Scientist: The target is a biliverdin-producing heme oxygenase from an unclassified Qipengyuania.

Target sequence: MALGDGYAEFLSIQYRARVPIEAWLERSASEVTVPRQTPLIARDLAELGIDVPTDLDGFEPDDMREALGICWTLAGSSMGNRAILMQRRKRGLDQANRFLCDPAMPAAWSRLRPVLETPTDETTAHNALRGAMRTFDRFLGLARREEMQIAA

Starting binder: MSDIFKEFLELIEEADEDSLDILDELEEELKKAAEKIDLKKAAELYEILGYVLYRVFEVLRRKRRRRRRRR

This is the structural model for those sequences.
């Protein structure tokens, strides 16, 4: 798995992104939420022999109206996991798959998706997009940092 | 399969080692969707985020192996 296919980096980015967000959702008692996935990722990293990251950037939105977009991004960003699983299986790589095989987040996405198909007032859409952008920026920033580490 | 997903798959498949900048393309498309308050397009971009991240690091690992061979 340190065999050069990028999976360890992918899991580490997912873990670093999600841990503080999941903690924020719990701490804020958000009405809109999604299941935790980071325990699954931690077990996958351990199976690969990779230390779980411990120095994590904080995630501190001060507006609960962003919660819909934050949850939406966490759920949506897991929807590629089945494709990753199938691609890895075609290459004979079939370990550390707890995050990829999680059924709870696809179920949460199916509950969140109707919000996208129903007309939404402009204020709700704006706040959701702000939360989604904050969350996306977190994933992207972590990915760029990891890219720099590989290049060094 | 959405048009955006197909576009990003093509970018990943056609990128060479020295010009890959898929993360910047993804960021730009999301900014466009946010400016238009286009929730559907934003959702499509978020649905591919995880897959794109995986493929970017797969390509980066391939580049590292090629650079070692030049020595």
């Amino acid at each position: 798995m340190a065999l050069g296919d990028g999976y360890a980096e992918f899991l580490s980015i997912q873990y670093r992104a999600r841990v503080p967000i999941e903690a924020w959702l719990e701490r804020s008692a958000s009405e809109v939420t999604v299941p935790r996935q980071t325990p699954l990722i931690a077990r996958d990293l351990a199976e690969l022999g990779i230390d779980v990251p411990t120095d994590l950037d904080g995630f501190e939105p001060d507006d609960m109206r962003e919660a819909l977009g934050i949850c939406w991004t966490l759920a949506g960003s897991s929807m590629g996991n089945r494709a990753i699983l199938m691609q890895r299986r075609k290459r004979g790589l079939d370990q550390a798959n707890r995050f990829l095989c999680d059924p709870a987040m696809p179920a949460a996405w199916s509950r969140l998706r109707p919000v996208l198909e129903t007309p939404t007032d402009e204020t709700t859409a704006h706040n959701a997009l702000r939360g989604a952008m904050r969350t996306f920026d977190r994933f992207l920033g972590l990915a760029r940092r990891e890219e720099m580490q590989i290049a060094a | 399969m959405s048009d955006i997903f197909k576009e990003f798959l093509e970018l990943i498949e056609e990128a060479d080692e020295d010009s890959l900048d898929i993360l910047d393309e993804l960021e730009e498309e999301l900014k466009k969707a946010a400016e238009k308050i286009d929730l559907k397009k934003a959702a499509e971009l978020y649905e591919i985020l995880g897959y794109v991240l995986y493929r970017v690091f797969e390509v980066l690992r391939r580049k590292r192996r090629r650079r070692r061979r030049r020595r």

Colleague: Every structure and binding effect here is computed, not measured.

Scientist: The first trial makes the binder replacements L39K, A43I and R55A. Leu39 rests against target Trp72, Ala125 and Leu129, Ala43 meets target Trp109 and Leu116, and Arg55 grazes target Gln87. What happens?

Colleague: Predicted binding is far weaker, so the starting binder remains the reference. Lys39 hydrogen-bonds to target Thr118's backbone, Ile43 meets target Trp72 and Trp109, and Ala55 has no lasting contact. Putting a charge in a hydrophobic patch is a likely cost.

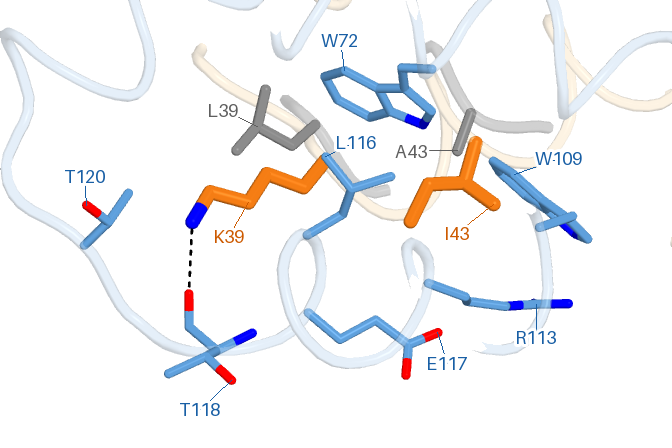
L39K and A43I near target Trp72, Trp109 and Thr118, with old side chains gray, new ones orange and target residues blue. The close-ups each come from a single predicted structure, whose polar contacts are dashed; only those that persist from model to model count as bonds in the text.

Scientist: What about S19P and Y46I? Ser19 has no steady partner, while Tyr46 contacts target Thr73, Ala132 and Phe136 and shares a backbone hydrogen bond with Ser77.

Colleague: The predicted effect is positive, and both enter the reference. Pro19 stays off the target, while Ile46 fits against target Trp72, Thr73 and Gly76. This spot may prefer something smaller than an aromatic ring.

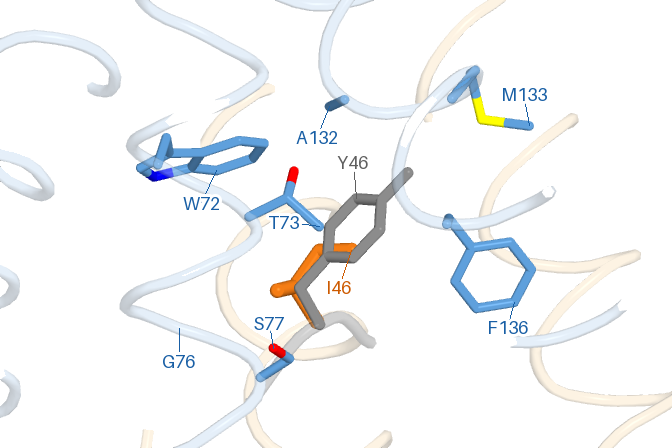
Y46I beside target Trp72, Thr73, Gly76 and Phe136.

Scientist: And L23I with E44K? Leu23 brushes target Leu140 and Ala143, and Glu44 just reaches target Arg113.

Colleague: Predicted binding is about the same, and neither is kept. Ile23 leans on target Leu140 and Arg144, while Lys44 stays peripheral, which may be why reversing its charge matters little.

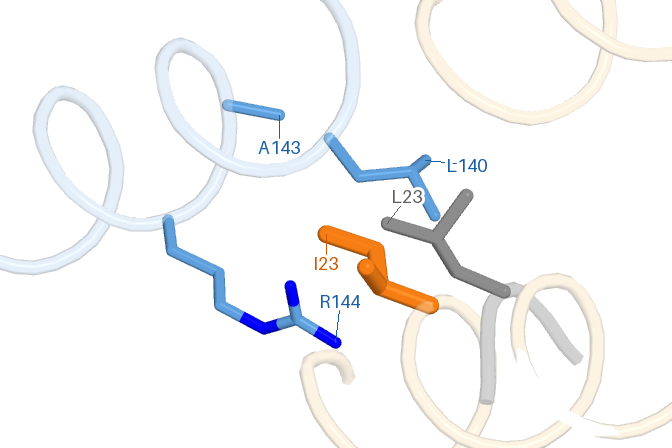
L23I near target Leu140, Ala143 and Arg144.

Scientist: Next come L53M, F57M and R65H. Leu53 touches target Phe10 and Phe139, Phe57 spans a target patch including Phe10, Ile13 and Ala143, and Arg65 hydrogen-bonds to target Gly4's backbone.

Colleague: The predicted effect is neutral, so the reference stands. Met53 meets target Phe139 and Ala143, Met57 keeps most of the ring's partners, and His65 lies against target Leu3. Flexible methionine seems an adequate hydrophobic substitute.

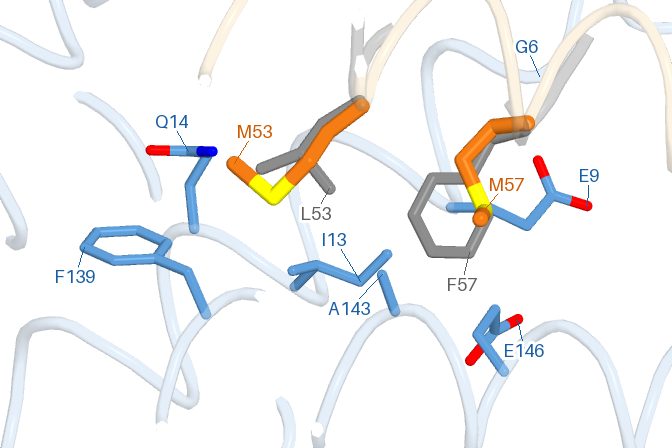
F57M and L53M among target Ile13, Phe139 and Ala143.

Scientist: How do F5Y and L20Y fare? Phe5 skims target Ala83, and Leu20 rests on target Glu147.

Colleague: Predicted binding hardly moves, and both are dropped. Tyr5 remains marginal and Tyr20 loses steady contact, suggesting that neither position contributes much.

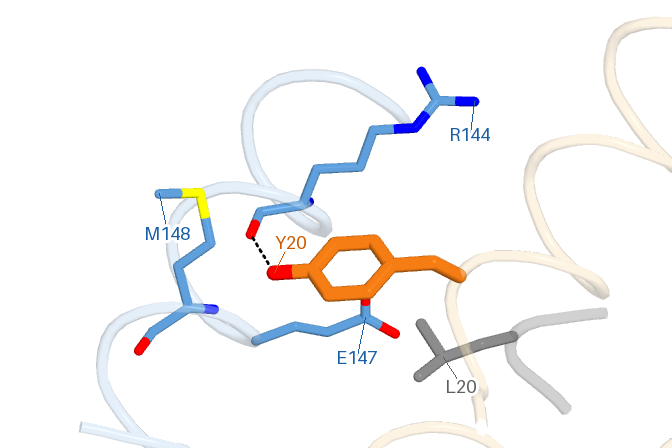
L20Y near target Arg144, Glu147 and Met148.

Scientist: Take L20A, A43Q and Y54F. Leu20 contacts target Glu147, and Ala43 meets target Trp72, Trp109 and Arg113. Tyr54 sits among target Tyr7, Phe10, Ile84 and Arg88, hydrogen-bonding to Asp5.

Colleague: Predicted binding is stronger, making this the reference. Ala20 only grazes its partner, Gln43 adds hydrogen bonds to target Trp72 and Glu117, and Phe54 keeps the ring contacts without the hydroxyl's bond. Glutamine's reach may help, though its share isn't isolated.

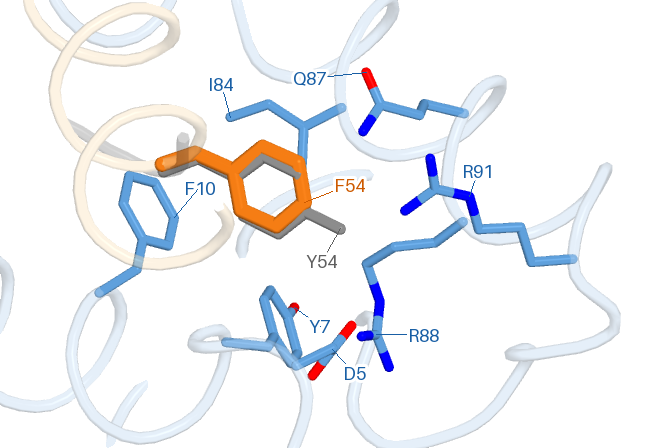
Y54F among target Asp5, Tyr7, Phe10 and Ile84.

Scientist: What of Q43A, I46A, F54Y and F57M? Gln43 and Phe54 sit as just described. Ile46 touches target Trp72, Thr73, Gly76 and Phe136, and Phe57's target partners include Ile13, Glu147 and Ile150.

Colleague: There is little predicted change, and the reference holds. Ala43 loses the hydrogen bonds, Ala46 keeps target Trp72 and bonds to Ser77's backbone, Tyr54 regains target Asp5, and Met57 releases target Glu147 and Ile150. Binder Glu47 recovers a salt bridge to target Arg113, perhaps offsetting the losses.

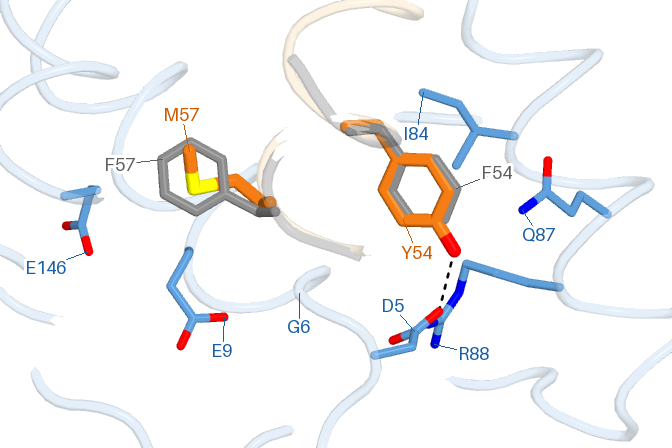
F57M and F54Y near target Asp5, Glu9 and Ile84.

Scientist: Consider F54W, E58Q, R61L and R65V. Phe54 lies against target Tyr7 and Phe10. Glu58 and Arg61 form salt bridges with target Arg91 and Glu9 respectively, and Arg65 bonds to target Gly4.

Colleague: Predicted binding stays level, so none carries forward. Both bridges and the Arg65 bond disappear, but Trp54 spreads further and, like Gln58, hydrogen-bonds to target Asp5's backbone. Gains and losses may cancel.

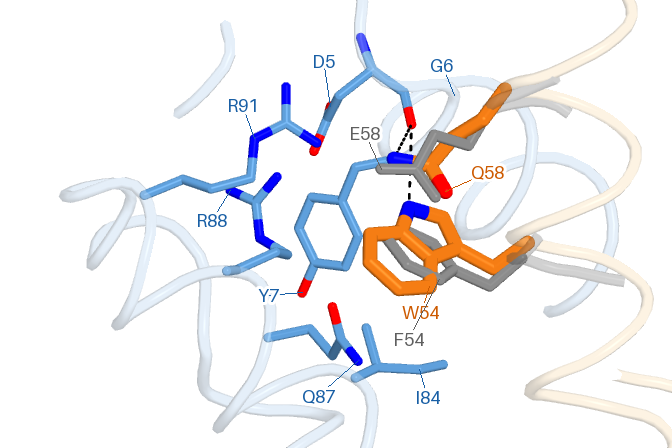
F54W and E58Q near target Asp5, Gln87 and Arg91.

Scientist: And L30M, F57Q and L60A? Leu30 contacts target Met133 and Phe136, Phe57 covers the target patch around Ile13 and Ala143, and Leu60 meets target Glu147 and Ile150.

Colleague: Together they have a positive predicted effect and join the reference. Met30 keeps the same partners, Gln57 lies against target Gly6, Glu9 and Ile13, and Ala60 retains target Ile150. Binder Pro19 now reaches target Glu147. Glutamine may suit these partly polar surroundings, but the contacts don't clearly explain the gain.

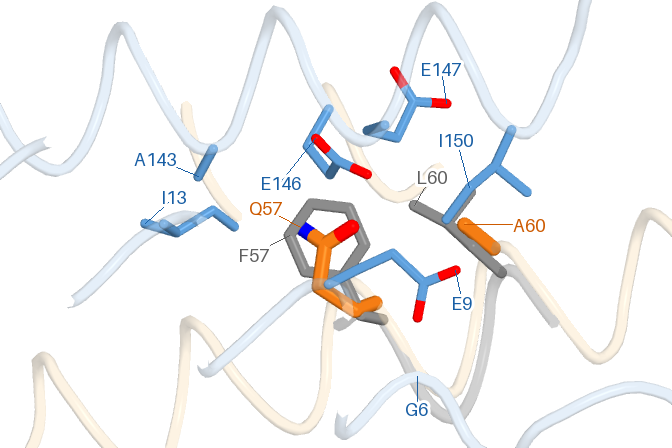
F57Q and L60A near target Glu9, Ile13, Glu147 and Ile150.

Scientist: Then I22V, E28K, A34V and L53I? Ile22 and Glu28 lack steady contacts, Ala34 touches target Met133, and Leu53 touches target Phe139.

Colleague: Binding is predicted to be stronger, and the reference takes all four. Val22 and Lys28 remain off the interface. Val34 adds target Leu129, and Ile53 adds target Ile13 and Ala143, so fuller hydrophobic packing is a plausible cause.

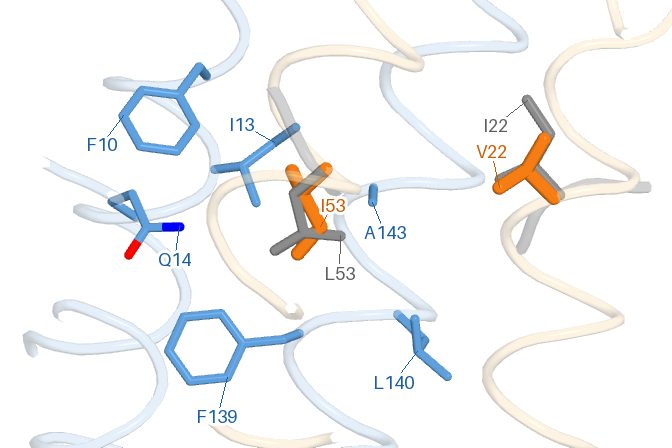
L53I and I22V, with target Ile13, Phe139 and Ala143.

Scientist: What follows from L26I, G50L and A60V? Leu26 rests on target Phe136, Gly50 lightly brushes target Phe10, Gln14, Ser77 and Ile84, and Ala60 meets target Ile150.

Colleague: The predicted effect is negative, leaving the reference unchanged. Ile26 adds target Leu140, Val60 adds target Glu147, and Leu50 reaches target Phe99 and Phe139. However, binder Leu49 and Ile53 lose contacts, so bulk at position 50 may wedge the surfaces apart.

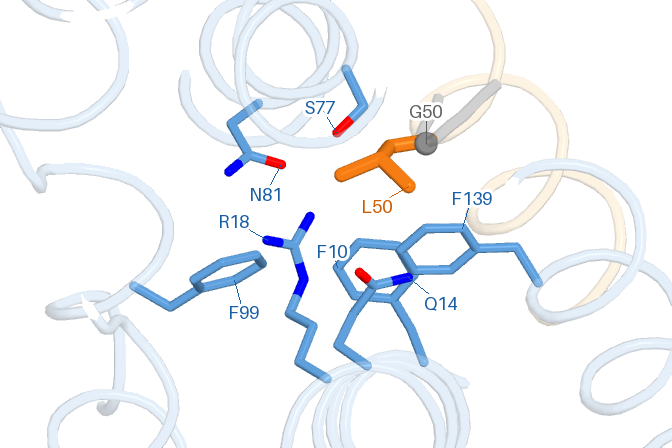
G50L among target Phe10, Gln14, Ser77, Phe99 and Phe139.

Scientist: How about I46Y, L49F, R61E and R65K? Ile46 sits by target Trp72 and Gly76, and Leu49 by target Ser77, Phe136, Phe139 and Leu140. Arg61 pairs with target Glu9, and Arg65 with target Gly4.

Colleague: Predicted binding is much weaker, and the set is discarded. Tyr46 reaches target Ala132, Phe49 trades target Leu140 for Thr73, and Lys65 still bonds to the target backbone. Glu61 now faces target Glu9, so charge repulsion may compound crowding by the two rings.

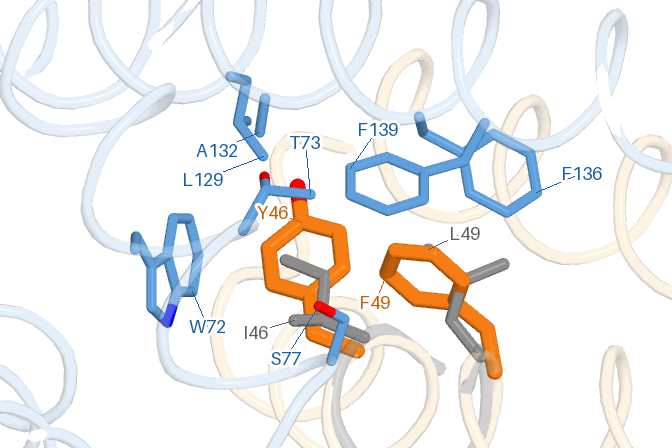
I46Y and L49F near target Trp72, Ser77 and Phe136.

Scientist: Next are D24E, E58D and R64Y. Asp24 forms a salt bridge with target Arg144, Glu58 engages target Gln87 and Arg91, and Arg64 hydrogen-bonds to target Ala152's backbone.

Colleague: These give weaker predicted binding and aren't retained. Glu24 loses its bridge, Asp58 keeps target Arg91 but loses Gln87 and touches Asp5, and Tyr64 swaps its bond for contact with target Ile150. These polar links probably depend on side-chain length as well as charge.

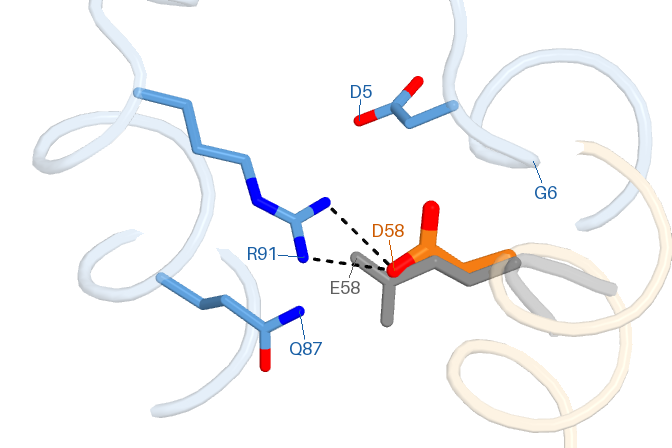
E58D near target Asp5, Gln87 and Arg91.

Scientist: And P19F, L23P, V34I and A60V? Pro19 touches target Glu147, and Leu23 meets target Leu140, Ala143 and Arg144. Val34 contacts target Leu129 and Met133, and Ala60 target Ile150.

Colleague: The predicted effect is strongly negative, so the reference stays. Phe19 only skims its partner, Pro23 keeps just target Arg144, and Ile34 and Val60 hold their contacts. Proline at 23 probably distorts the binder's second helix while removing hydrophobic packing.

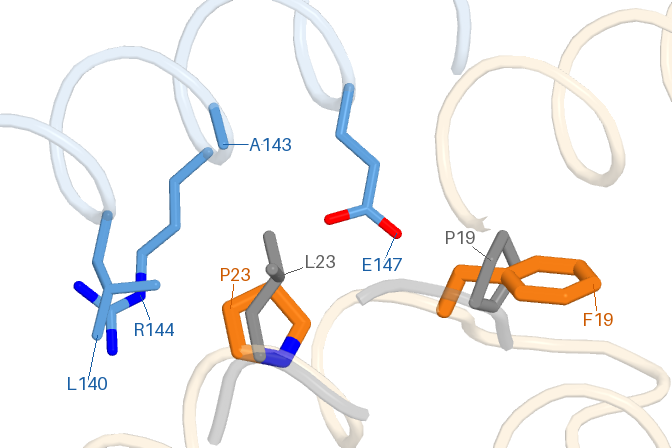
L23P and P19F near target Leu140, Arg144 and Glu147.

Scientist: What do L45Q and F54Y do? Leu45 lies against target Phe136, and Phe54 against target Tyr7, Phe10 and Ile84.

Colleague: Predicted binding weakens, and neither is adopted. Gln45 still touches target Phe136, and Tyr54 bonds to target Asp5. Since Tyr54 also appeared in a neutral trial, the likelier cost is a polar amide against an aromatic surface.

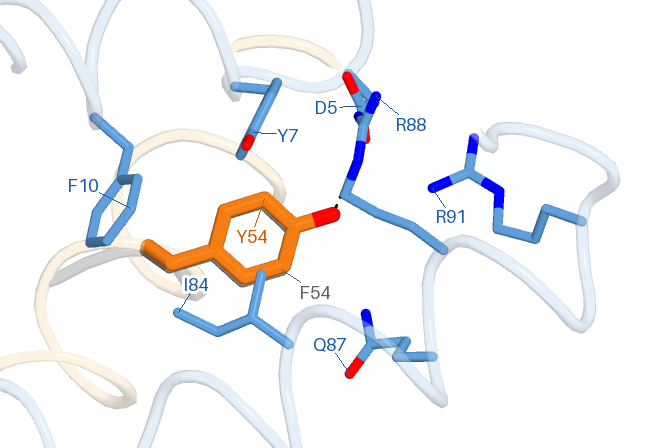
F54Y beside target Asp5, Tyr7, Phe10 and Arg88.

Scientist: What about K31R, L39M, A60K and R65Y? Lys31 touches target Met133, Leu39 sits among target Trp72, Ala125 and Leu129, Ala60 meets target Ile150, and Arg65 bonds to target Gly4.

Colleague: The predicted effect is negative, and they are left out. Arg31 gains a salt bridge to target Asp137, Met39 adds target Leu116, Lys60 bonds to the target backbone, and Tyr65 disengages. Binder Pro19, Leu23 and Val56 lose packing, which may outweigh the additions.

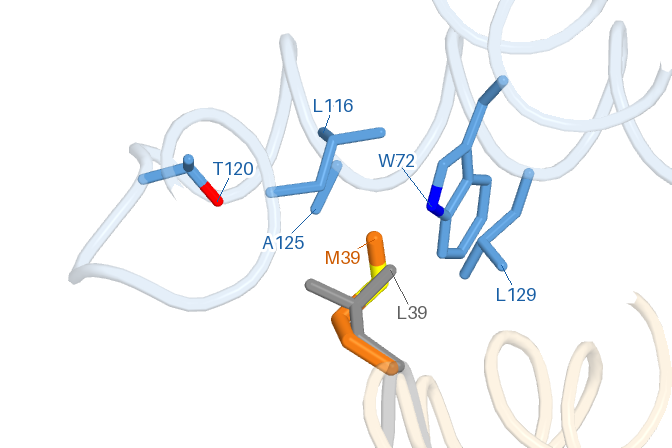
L39M among target Trp72, Leu116, Ala125 and Leu129.

Scientist: Which design is best overall?

Colleague: The one carrying S19P, L20A, I22V, E28K, L30M, A34V, A43Q, Y46I, L53I, Y54F, F57Q and L60A. Its predicted binding is far stronger than the starting binder's, and its interface is confidently modelled.

Final binder: MSDIFKEFLELIEEADEDPADVLDELEKEMKKAVEKIDLKKAQELIEILGYVIFRVQEVARRKRRRRRRRR

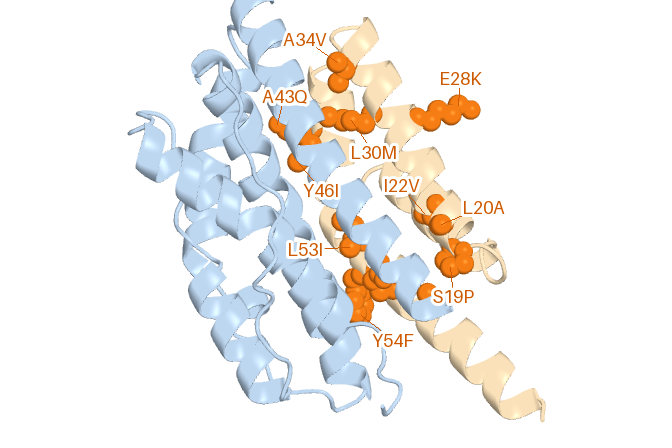
The final complex, with the target pale blue, the binder pale orange and side chains that differ from the start as orange spheres.

Scientist: So what does this target want from a binder?

Colleague: The predictions favor a hydrophobic face on the binder's second and third helices, though grouped replacements leave individual contributions uncertain. Binder Leu23, Leu26, Met30 and Val34 follow the target helix from Leu129 to Ala143. Binder Leu39, Leu45, Ile46, Leu49 and Ile53 supply aliphatic packing around target Trp72, Phe136 and Phe139, while an aromatic ring at binder position 54 covers target Tyr7, Phe10 and Ile84.

Around that face, they favor polar side chains with enough reach: binder Asp24, Gln43, Glu58 and Arg61 pair with target Arg144, Glu117, Arg91 and Glu9 respectively, and binder Gln57 bonds to the target backbone. They also favor keeping binder positions 50 and 60 small, and avoiding proline at 23, charge at 39, a polar residue at 45, paired rings at 46 and 49, and an acid at 61.